# Designing a Minibinder Against a Bacterial Thioesterase: An Annotated Walk-Through

The target was a bacterial thioesterase, a member of a broad class of enzymes that cut thioester bonds. The binder was a minibinder of 89 residues.

Target sequence: MTANDLRAVERYLHEHIPLTAHMQVGVDRVDDDGVRLLAPLSPNINHRQTAFGGSAASLATLACWTLIHFRLQRLSFASGIVVRRSTMEYDTPIDSDFAAFCPSPDTDTWSRFTDALTQHDKGRITLTAEVLCHDISTARFQGEFVALRHSG

Starting binder sequence: VKDLDYSKISDKQLKAFQKIADALAKAPKIKSADELLAKLKEKFKDDPDVQKAVNYIEEVVKENVPPAKLTPQSVLFALDVVLFFVKNR

This is the structural model for those sequences.
């Protein structure tokens, strides 16, 4: 993707998910290896001058959501995506600007998800993300996402 | 490579990209990006709108992916990118 394409995805997120604008979410990469999102510390700060845990969880969730949303564009129908269940493991404080990376799922996992969605109007997929500060892992996310085919 | 203005994409052009997606969903397992692109060009050789769409996808892929890393998934991802912007324009 070009730099202009990444900014267009960023604007899409801000327009459709207003919280991402308040968090100042940036889009660093969207490719076949995964989705990497950025957030500055300043608007996401807690009372201890580190990142608010909720902002870290939101950024990780959004990285996974963006991956699913982007890949579902290949389908001839629209669907909605919600997180059904998620966990965060907070390993170290986040003391500067931070990132979340959601690696692409393997082909079989993705195919099972899209087959279920296509055949039964509902698909489930579990994705992971890593929260990085100074390129060092600071937290780990796992989320179960559900896609539901839009009724006409 | 000329950038598509996604805000001005016609319904005919969107349909051309969707035909590529439908064909890829039904394609046999193909291990080479070059073979995949060649099969798409042959399958749609009599459809100029789809031919233009295949050529655009090829240009996007080759501009953004080094030859050593070029895979069928690279082609699929380029299509996903185009469809994202066209469908969400």
């Amino acid at each position: 993707m070009t730099a202009n394409d990444l900014r267009a995805v960023e604007r899409y997120l801000h327009e459709h998910i207003p919280l991402t604008a308040h968090m100042q979410v940036g889009v660093d990469r969207v490719d076949d290896d995964g989705v990497r999102l950025l957030a500055p510390l300043s608007p996401n700060i807690n009372h201890r001058q580190t990142a608010f845990g909720g902002s870290a969880a939101s950024l990780a969730t959004l990285a996974c959501w963006t991956l699913i949303h982007f890949r579902l564009q290949r389908l001839s129908f629209a669907s909605g995506i919600v997180v059904r269940r998620s966990t965060m493991e907070y390993d170290t404080p986040i003391d500067s600007d931070f990132a979340a990376f959601c690696p692409s799922p393997d082909t079989d996992t993705w195919s099972r998800f899209t087959d279920a969605l296509t055949q039964h109007d509902k698909g489930r997929i579990t994705l992971t993300a890593e929260v990085l500060c100074h390129d060092i892992s600071t937290a780990r996310f796992q989320g179960e996402f559900v896609a539901l085919r839009h009724s006409g | 490579v000329k950038d598509l203005d996604y805000s001005k994409i016609s319904d005919k052009q969107l349909k051309a990209f969707q035909k590529i997606a439908d064909a890829l969903a039904k394609a046999p397992k193909i291990k080479s990006a070059d073979e995949l692109l060649a099969k798409l060009k042959e399958k749609f050789k009599d459809d100029p709108d789809v031919q233009k769409a295949v050529n655009y996808i090829e240009e996007v892929v080759k501009e953004n992916v080094p030859p050593a890393k070029l895979t069928p998934q690279s082609v699929l991802f380029a299509l996903d990118v185009v469809l994202f912007f066209v469908k969400n324009r």

Every structure and every verdict below was computed; the labels reflect how good an interface was predicted to be, and no experiment stands behind them.

The starting design met the target mostly through its helix 4. On the target's side, the site combined the N-terminal segment (Met1, Asp5, Ala8, Val9, Tyr12), a strand edge around Val30 to Asp32, and the stretch from His69 to Ser76. It was therefore a mixed surface: greasy patches, an acidic residue at Asp5 and a basic one at Arg74. Binder Phe77, Val81, Phe84 and Phe85 covered the greasy parts, binder Asp80 paired its charge with target Arg74, and binder Gln18, Lys87 and Asn88 made hydrogen bonds.

Each trial began from the best design so far. It is worth guessing each outcome before reading it.

## Trial 1: L76R, D80L, L83T, F84Y

All four substitutions fell on helix 4. Binder Leu76 and Leu83 lay against target Arg74, with Leu83 also reaching target Gln73. Binder Asp80 formed a salt bridge with target Arg74, and binder Phe84 sat among target Tyr12, His69, Phe70 and Gln73.

Compared with the starting design, the set was predicted to reduce affinity for the target, so the starting design remained the best. The model gave no dependable placement for the new side chains. One plausible factor is charge: L76R put a positive group near target Arg74 while D80L removed the negative one.

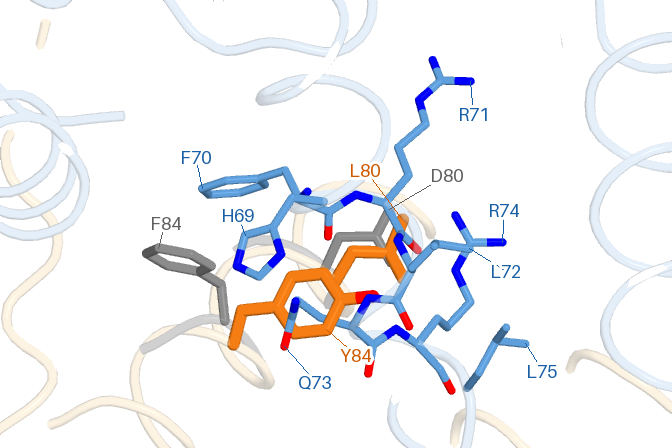
Close-up of F84Y and D80L, laid onto the earlier design's pose near target Phe70, Gln73 and Arg74, with old side chains gray, new ones orange and target residues blue. Only one of the repeated predictions is pictured each time, with dashes for its possible hydrogen bonds; the discussion ignores those that don't recur across predictions.

## Trial 2: A27E

Binder Ala27 sat in a loop and had no lasting contact with the target. The substitution exchanged a small neutral side chain for a longer, acidic one.

What was modeled here was A27E alone, and it appeared to impair binding to the target. The starting design was kept. Glu27 had no reliable position in the prediction, and since Ala27 had touched nothing, the contacts do not explain the loss.

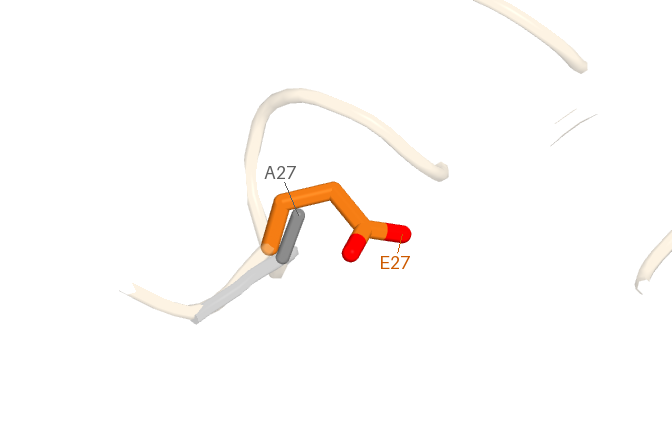
Close-up of A27E, laid onto the earlier design's pose, with no target residue near enough to be drawn.

## Trial 3: F85R

Binder Phe85, on helix 4, rested against target Met1, Asp5, Ala8 and Val9. The substitution replaced a large aromatic ring with a long, positively charged side chain.

Change: F85R. Predicted effect on the binder's hold on the target: neither tighter nor looser, to within a small margin. The starting design stayed in place. Arg85 formed a salt bridge with target Asp5 and still touched Ala8, while binder Val81 gained contact with Asp5. The new charge pairing may roughly have paid for the lost greasy contact with Met1 and Val9.

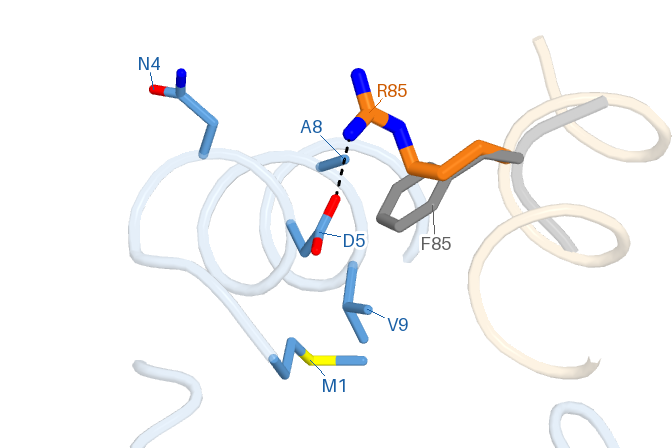
Close-up of F85R beside target Met1, Asn4, Asp5, Ala8 and Val9.

## Trial 4: L76I, F77L, D80E, V81A

These substitutions were milder in character. Binder Leu76 touched target Arg74; Phe77 covered target Met1, Val30, Asp31, Asp32 and Phe70; Asp80 held its salt bridge with Arg74; and Val81 lay on Met1 and Phe70.

When the four were introduced together, the modeled complex with the target was weaker, and the starting design was retained. None of the new side chains could be placed with confidence. F77L and V81A both trimmed hydrophobic bulk, which may have left the greasy patch less well covered, although the shares of the four cannot be separated.

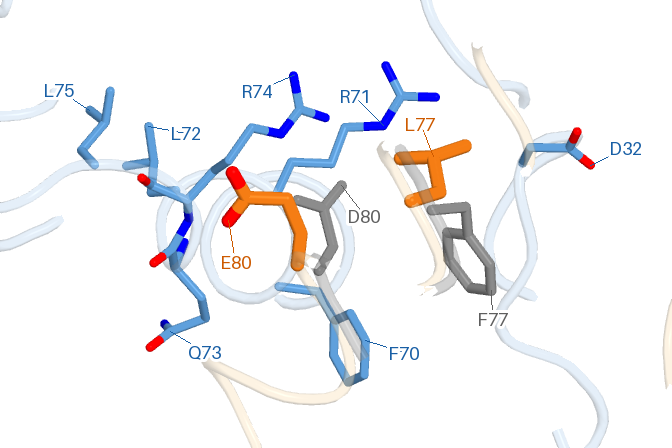
Close-up of F77L and D80E, laid onto the earlier design's pose near target Asp32, Phe70, Gln73 and Arg74.

## Trial 5: Q18E, L79I, D80N, F84Y

Binder Gln18, on helix 1, hydrogen-bonded through its side chain to the backbone of target Arg74 and touched Ser76. Binder Leu79 only grazed Arg74. Asp80 and Phe84 played the roles described in trial 1.

Q18E, L79I, D80N and F84Y in the binder: by prediction, likely a poorer binder than the best design so far, which was still the starting one. The new contacts could not be read with any certainty. D80N kept a similar shape but lost the negative charge that had faced target Arg74, a possible contributor among four.

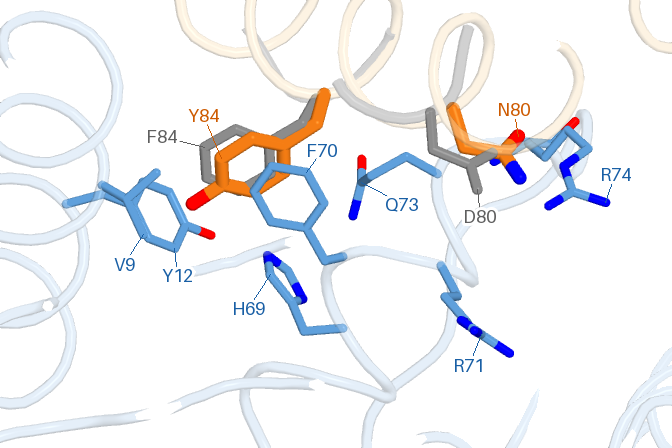
Close-up of F84Y and D80N, laid onto the earlier design's pose near target Tyr12, Phe70, Gln73 and Arg74.

## Trial 6: D22Y, L36A, L83I, F85R

Binder Asp22 (helix 1) and Leu36 (helix 2) had no lasting contact with the target. Leu83 lay against target Gln73 and Arg74, and Phe85 against Met1, Asp5, Ala8 and Val9.

Together these substitutions yielded a binder predicted to grip the target far more firmly than the starting design, and it became the best design so far. Tyr22 now lay on target Leu75, Ile83 kept only Gln73, and Arg85 paired with Asp5 and touched Ala8. Binder Val1 and Asp3 reached target Thr2 and Asn4, though Asp3 also came near the like-charged Asp5. Gln18 lost its listed contacts, and Val81 lost Met1. F85R alone had been about neutral in trial 3, so the gain probably needed more than that change, but no single partner can be credited.

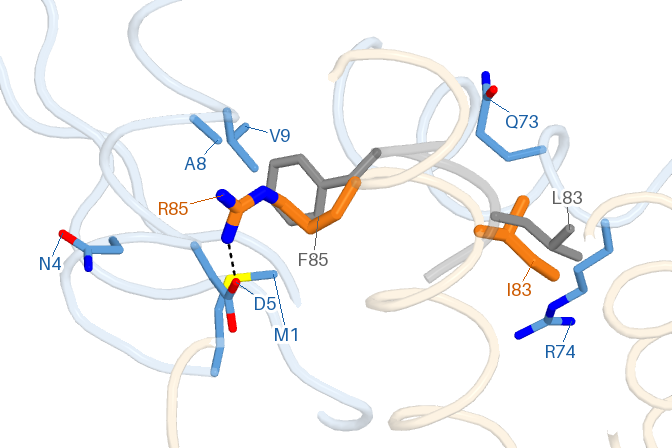
Close-up of F85R and L83I near target Met1, Asp5, Ala8, Gln73 and Arg74.

## Trial 7: Y6K, I83Y, N88S

Binder Tyr6, in the N-terminal loop, made slight contact with target Asp5. Ile83 lay against target Gln73, and Asn88 against target Tyr12.

Compared with the best design so far, the triple substitution was predicted to reduce affinity for the target sharply. It was dropped. The prediction did not settle on a trustworthy arrangement for the new residues. Tyrosine is much bulkier than isoleucine, so crowding at position 83 is one possibility among the three.

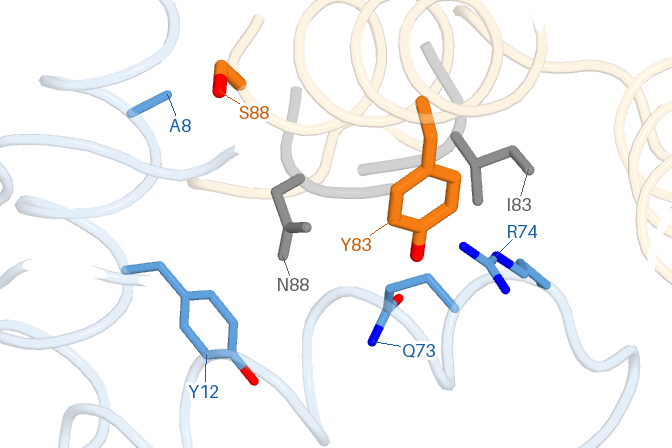
Close-up of I83Y and N88S, laid onto the earlier design's pose near target Ala8, Tyr12, Gln73 and Arg74.

## Trial 8: K26Y, F77W, D80N

In the best design so far, binder Lys26 formed a salt bridge with target Asp115. Phe77 covered target Met1, Val30 and Asp31, and Asp80 paired with Arg74 while also touching Phe70.

What was modeled here was the three changes together, and they appeared to impair binding to the target severely. The trial 6 design was kept. No firm new contacts could be described. K26Y and D80N each removed a charge that had faced an opposite charge on the target, which may account for part of the loss.

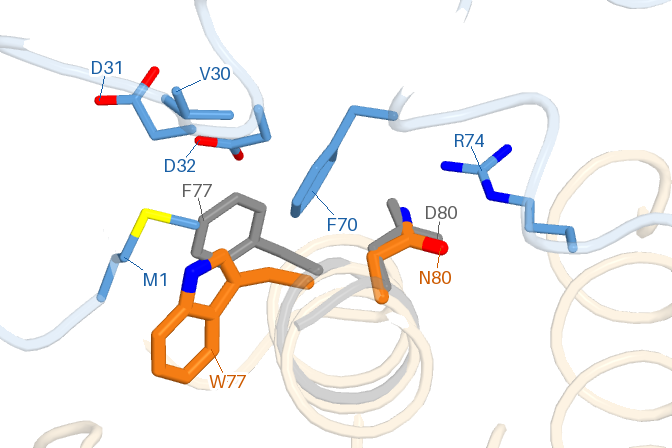
Close-up of F77W and D80N, laid onto the earlier design's pose near target Met1, Val30, Asp31, Phe70 and Arg74.

## Trial 9: A25Q

Binder Ala25, near the end of helix 1, made only slight contact with target Arg74 and Ser111. Glutamine is longer and carries a polar amide.

Change: A25Q. Predicted effect on the binder's hold on the target: much tighter. This design was carried forward as the new best. Gln25 hydrogen-bonded to target Arg74, Trp110 and Thr114 and lay against Trp110. Because this was the only change, the gain belongs to it, and the likely reason is that a longer polar side chain could reach partners that alanine could not.

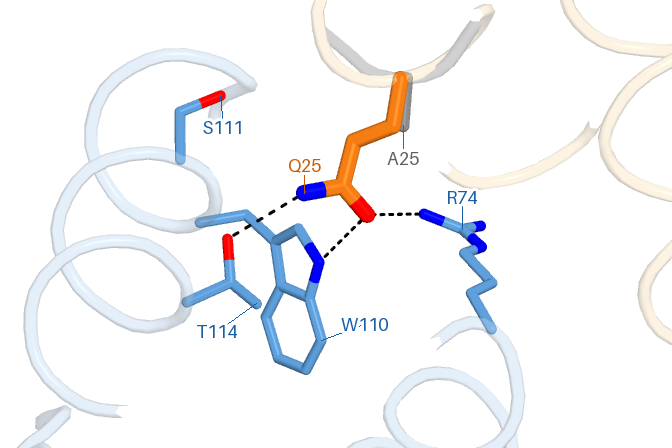
Close-up of A25Q beside target Arg74, Trp110, Ser111 and Thr114.

## Trial 10: F84T

In the best design so far, binder Phe84 nestled among target Ala8, Val9, Tyr12 and Phe70. Threonine is smaller, partly polar and not aromatic.

When F84T was introduced, the modeled complex with the target was far weaker, and the trial 9 design was kept. Thr84 had no dependable placement. With nothing else altered, the loss can be laid to this position; threonine probably could not fill the space that the aromatic ring had occupied.

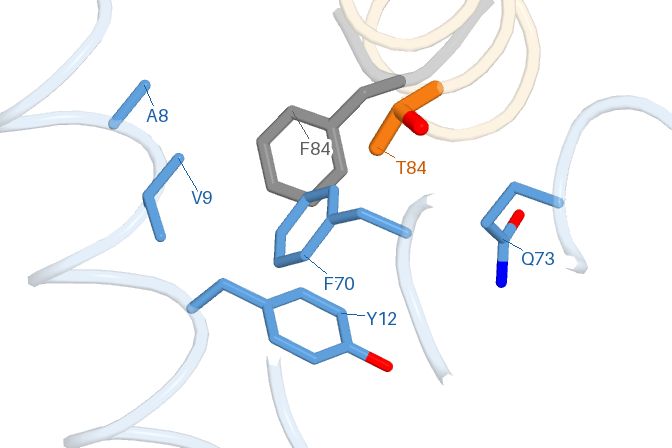
Close-up of F84T near target Ala8, Val9, Tyr12, Phe70 and Gln73.

## Trial 11: Y6H, A21D, D80Q

Binder Tyr6 still touched target Asp5 lightly. Binder Ala21, on helix 1, lay against target Arg74, which also formed the salt bridge with binder Asp80.

Y6H, A21D and D80Q in the binder: by prediction, likely a much poorer binder than the best design so far, which remained that of trial 9. The new side chains were not placed reliably. D80Q gave up the charge facing Arg74, a reasonable suspect, but the three effects cannot be told apart.

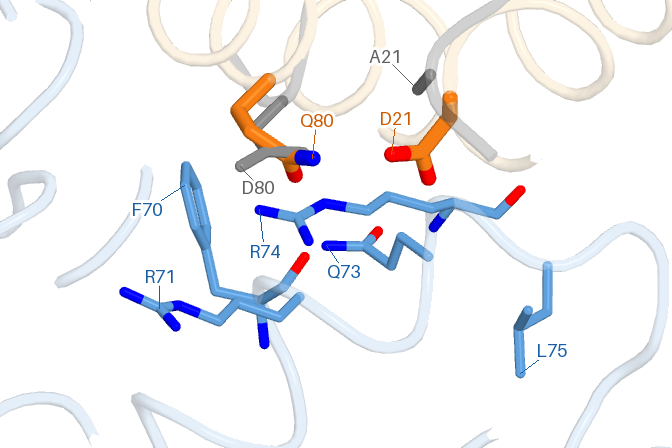
Close-up of D80Q and A21D, laid onto the earlier design's pose near target Phe70, Gln73, Arg74 and Leu75.

## Trial 12: D3S, Q18W, K26R, V81R

Binder Asp3 hydrogen-bonded to target Thr2 and Asn4, despite sitting close to the like-charged Asp5. Gln18 now hydrogen-bonded to the backbone of target Gln73 and Leu75 and touched Arg74. Lys26 paired with Asp115, and Val81 brushed Met1, Asp5 and Phe70.

The four substitutions yielded a binder predicted to grip the target far less firmly than the best design so far. They were not adopted. The model offered no clear view of the replacements. Tryptophan lacks the amide through which Gln18 had bonded to the target backbone, which may be one cause of several.

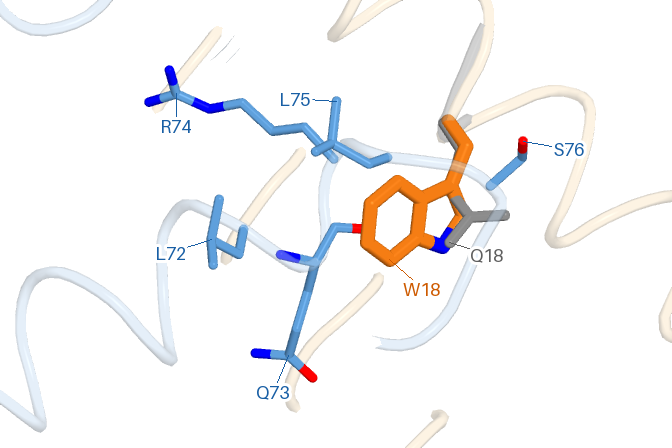
Close-up of Q18W, laid onto the earlier design's pose near target Gln73, Arg74, Leu75 and Ser76.

## Trial 13: Q25A, A27D, I83L

Binder Gln25 held its hydrogen bonds to target Arg74, Trp110 and Thr114. Ala27 had no lasting contact, and Ile83 lay against target Gln73.

Compared with the best design so far, the set was predicted to reduce affinity for the target greatly, and the trial 9 design stood. Ala25 and Asp27 made no lasting contact, while Leu83 still touched Gln73. Gln18 lost its bond to the backbone of Gln73, and both Gln18 and Ala21 came away from Arg74. Losing the polar reach of Gln25 probably contributed, in keeping with trial 9, though A27D and I83L changed at the same time.

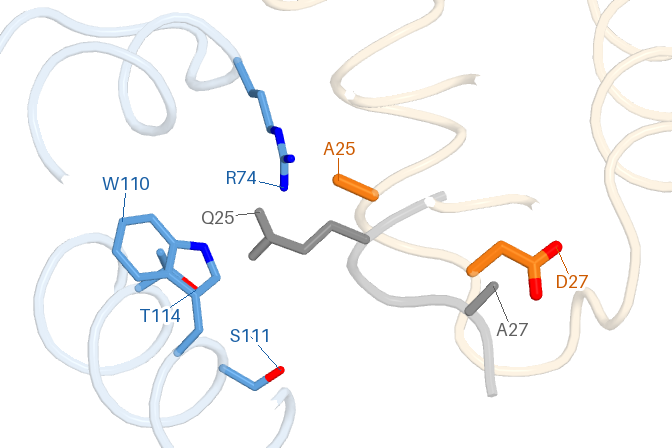
Close-up of Q25A and A27D near target Arg74, Trp110, Ser111 and Thr114.

## Trial 14: Q73N, A78I, K87L

All three positions were on helix 4. Binder Gln73 touched target Asp32, binder Ala78 had no lasting contact, and binder Lys87 lay against target Gln73.

What was modeled here was Q73N, A78I and K87L together, and they appeared to enhance binding to the target. The design was carried forward as the new best. Binder Asn73 only skimmed Asp32, Ile78 touched nothing steadily, and Leu87 kept its place on target Gln73. Elsewhere, binder Val1 (through its backbone) and Tyr6 both hydrogen-bonded to target Asp5, and binder Pro28 met Thr107. The substituted residues gained no contacts of their own, so the cause of the improvement remains open.

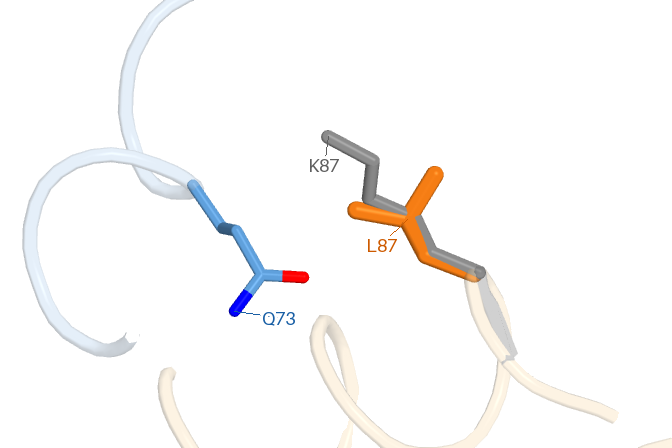
Close-up of K87L beside target Gln73.

## Trial 15: K2E

Binder Lys2, in the N-terminal loop, made slight contact with target Thr2. The substitution reversed its charge.

Change: K2E. Predicted effect on the binder's hold on the target: much looser. The trial 14 design was retained. Glu2 had no lasting contact, and the bonds from Val1 and Tyr6 to target Asp5 disappeared, as did the contact between Pro28 and Thr107. Gln18 gained Ser76, Tyr22 a hydrogen bond to Asp115, and Phe77 contact with Phe70, evidently without compensating. A negative charge in the loop that meets acidic Asp5 may have been unfavorable.

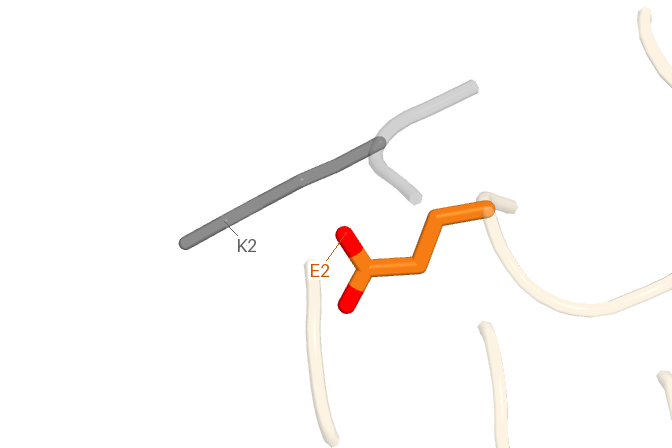
Close-up of K2E, with the old binder laid onto the new pose and no target residue near enough to be drawn.

## The best design overall

The design from trial 14 finished as the best, and it was predicted to be far better than the starting one. It carried D22Y, A25Q, L36A, Q73N, A78I, L83I, F85R and K87L.

Final binder sequence: VKDLDYSKISDKQLKAFQKIAYALQKAPKIKSADEALAKLKEKFKDDPDVQKAVNYIEEVVKENVPPAKLTPNSVLFILDVVIFRVLNR

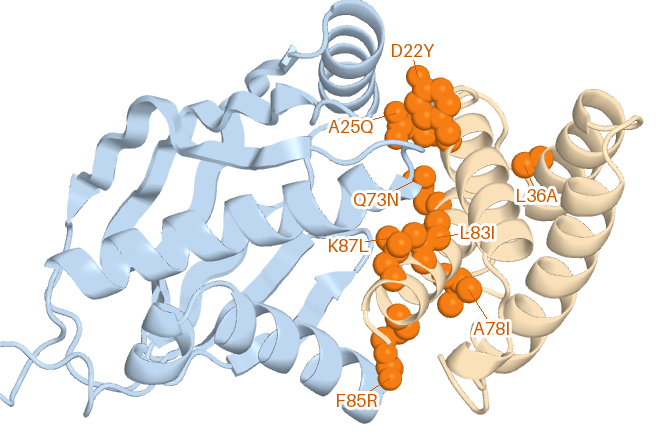
The whole final complex, with the target pale blue, the binder pale orange and the side chains that differ from the start shown as orange spheres.

## What this target wants from a binder

The clearest lessons come from single substitutions. At position 25 the predictions favored glutamine, whose polar side chain reached target Arg74, Trp110 and Thr114. At position 84 they favored phenylalanine over threonine, in keeping with the greasy pocket formed by target Ala8, Val9, Tyr12 and Phe70; tyrosine appeared there only in losing groups, so its own effect is unknown. At position 2 they favored lysine over glutamate. At position 27 glutamate was disfavored for reasons the contacts do not show, and aspartate appeared only in a losing group.

Charge matching is a sensible second theme, held with more doubt. Acidic Asp80 faced target Arg74, and every replacement tried, even glutamate, belonged to a losing group. Lys26 faced target Asp115, and neither tyrosine nor arginine appeared in a winning group. Arg85 suited target Asp5, yet on its own it was merely about as good as phenylalanine.

Elsewhere the predictions favored keeping Gln18 for its bonds to the target backbone, and hydrophobic Phe77 and Val81 over the greasy patch near target Met1. At position 83, isoleucine came in with a winning group, while threonine, tyrosine and a return to leucine all came in losing ones. These positions were never tested alone, so they are better treated as starting hypotheses than as rules. What the predictions advise avoiding is shrinking Phe84, removing the reach of Gln25, or adding acid at positions 2 and 27. Whether the final design truly binds remains unknown.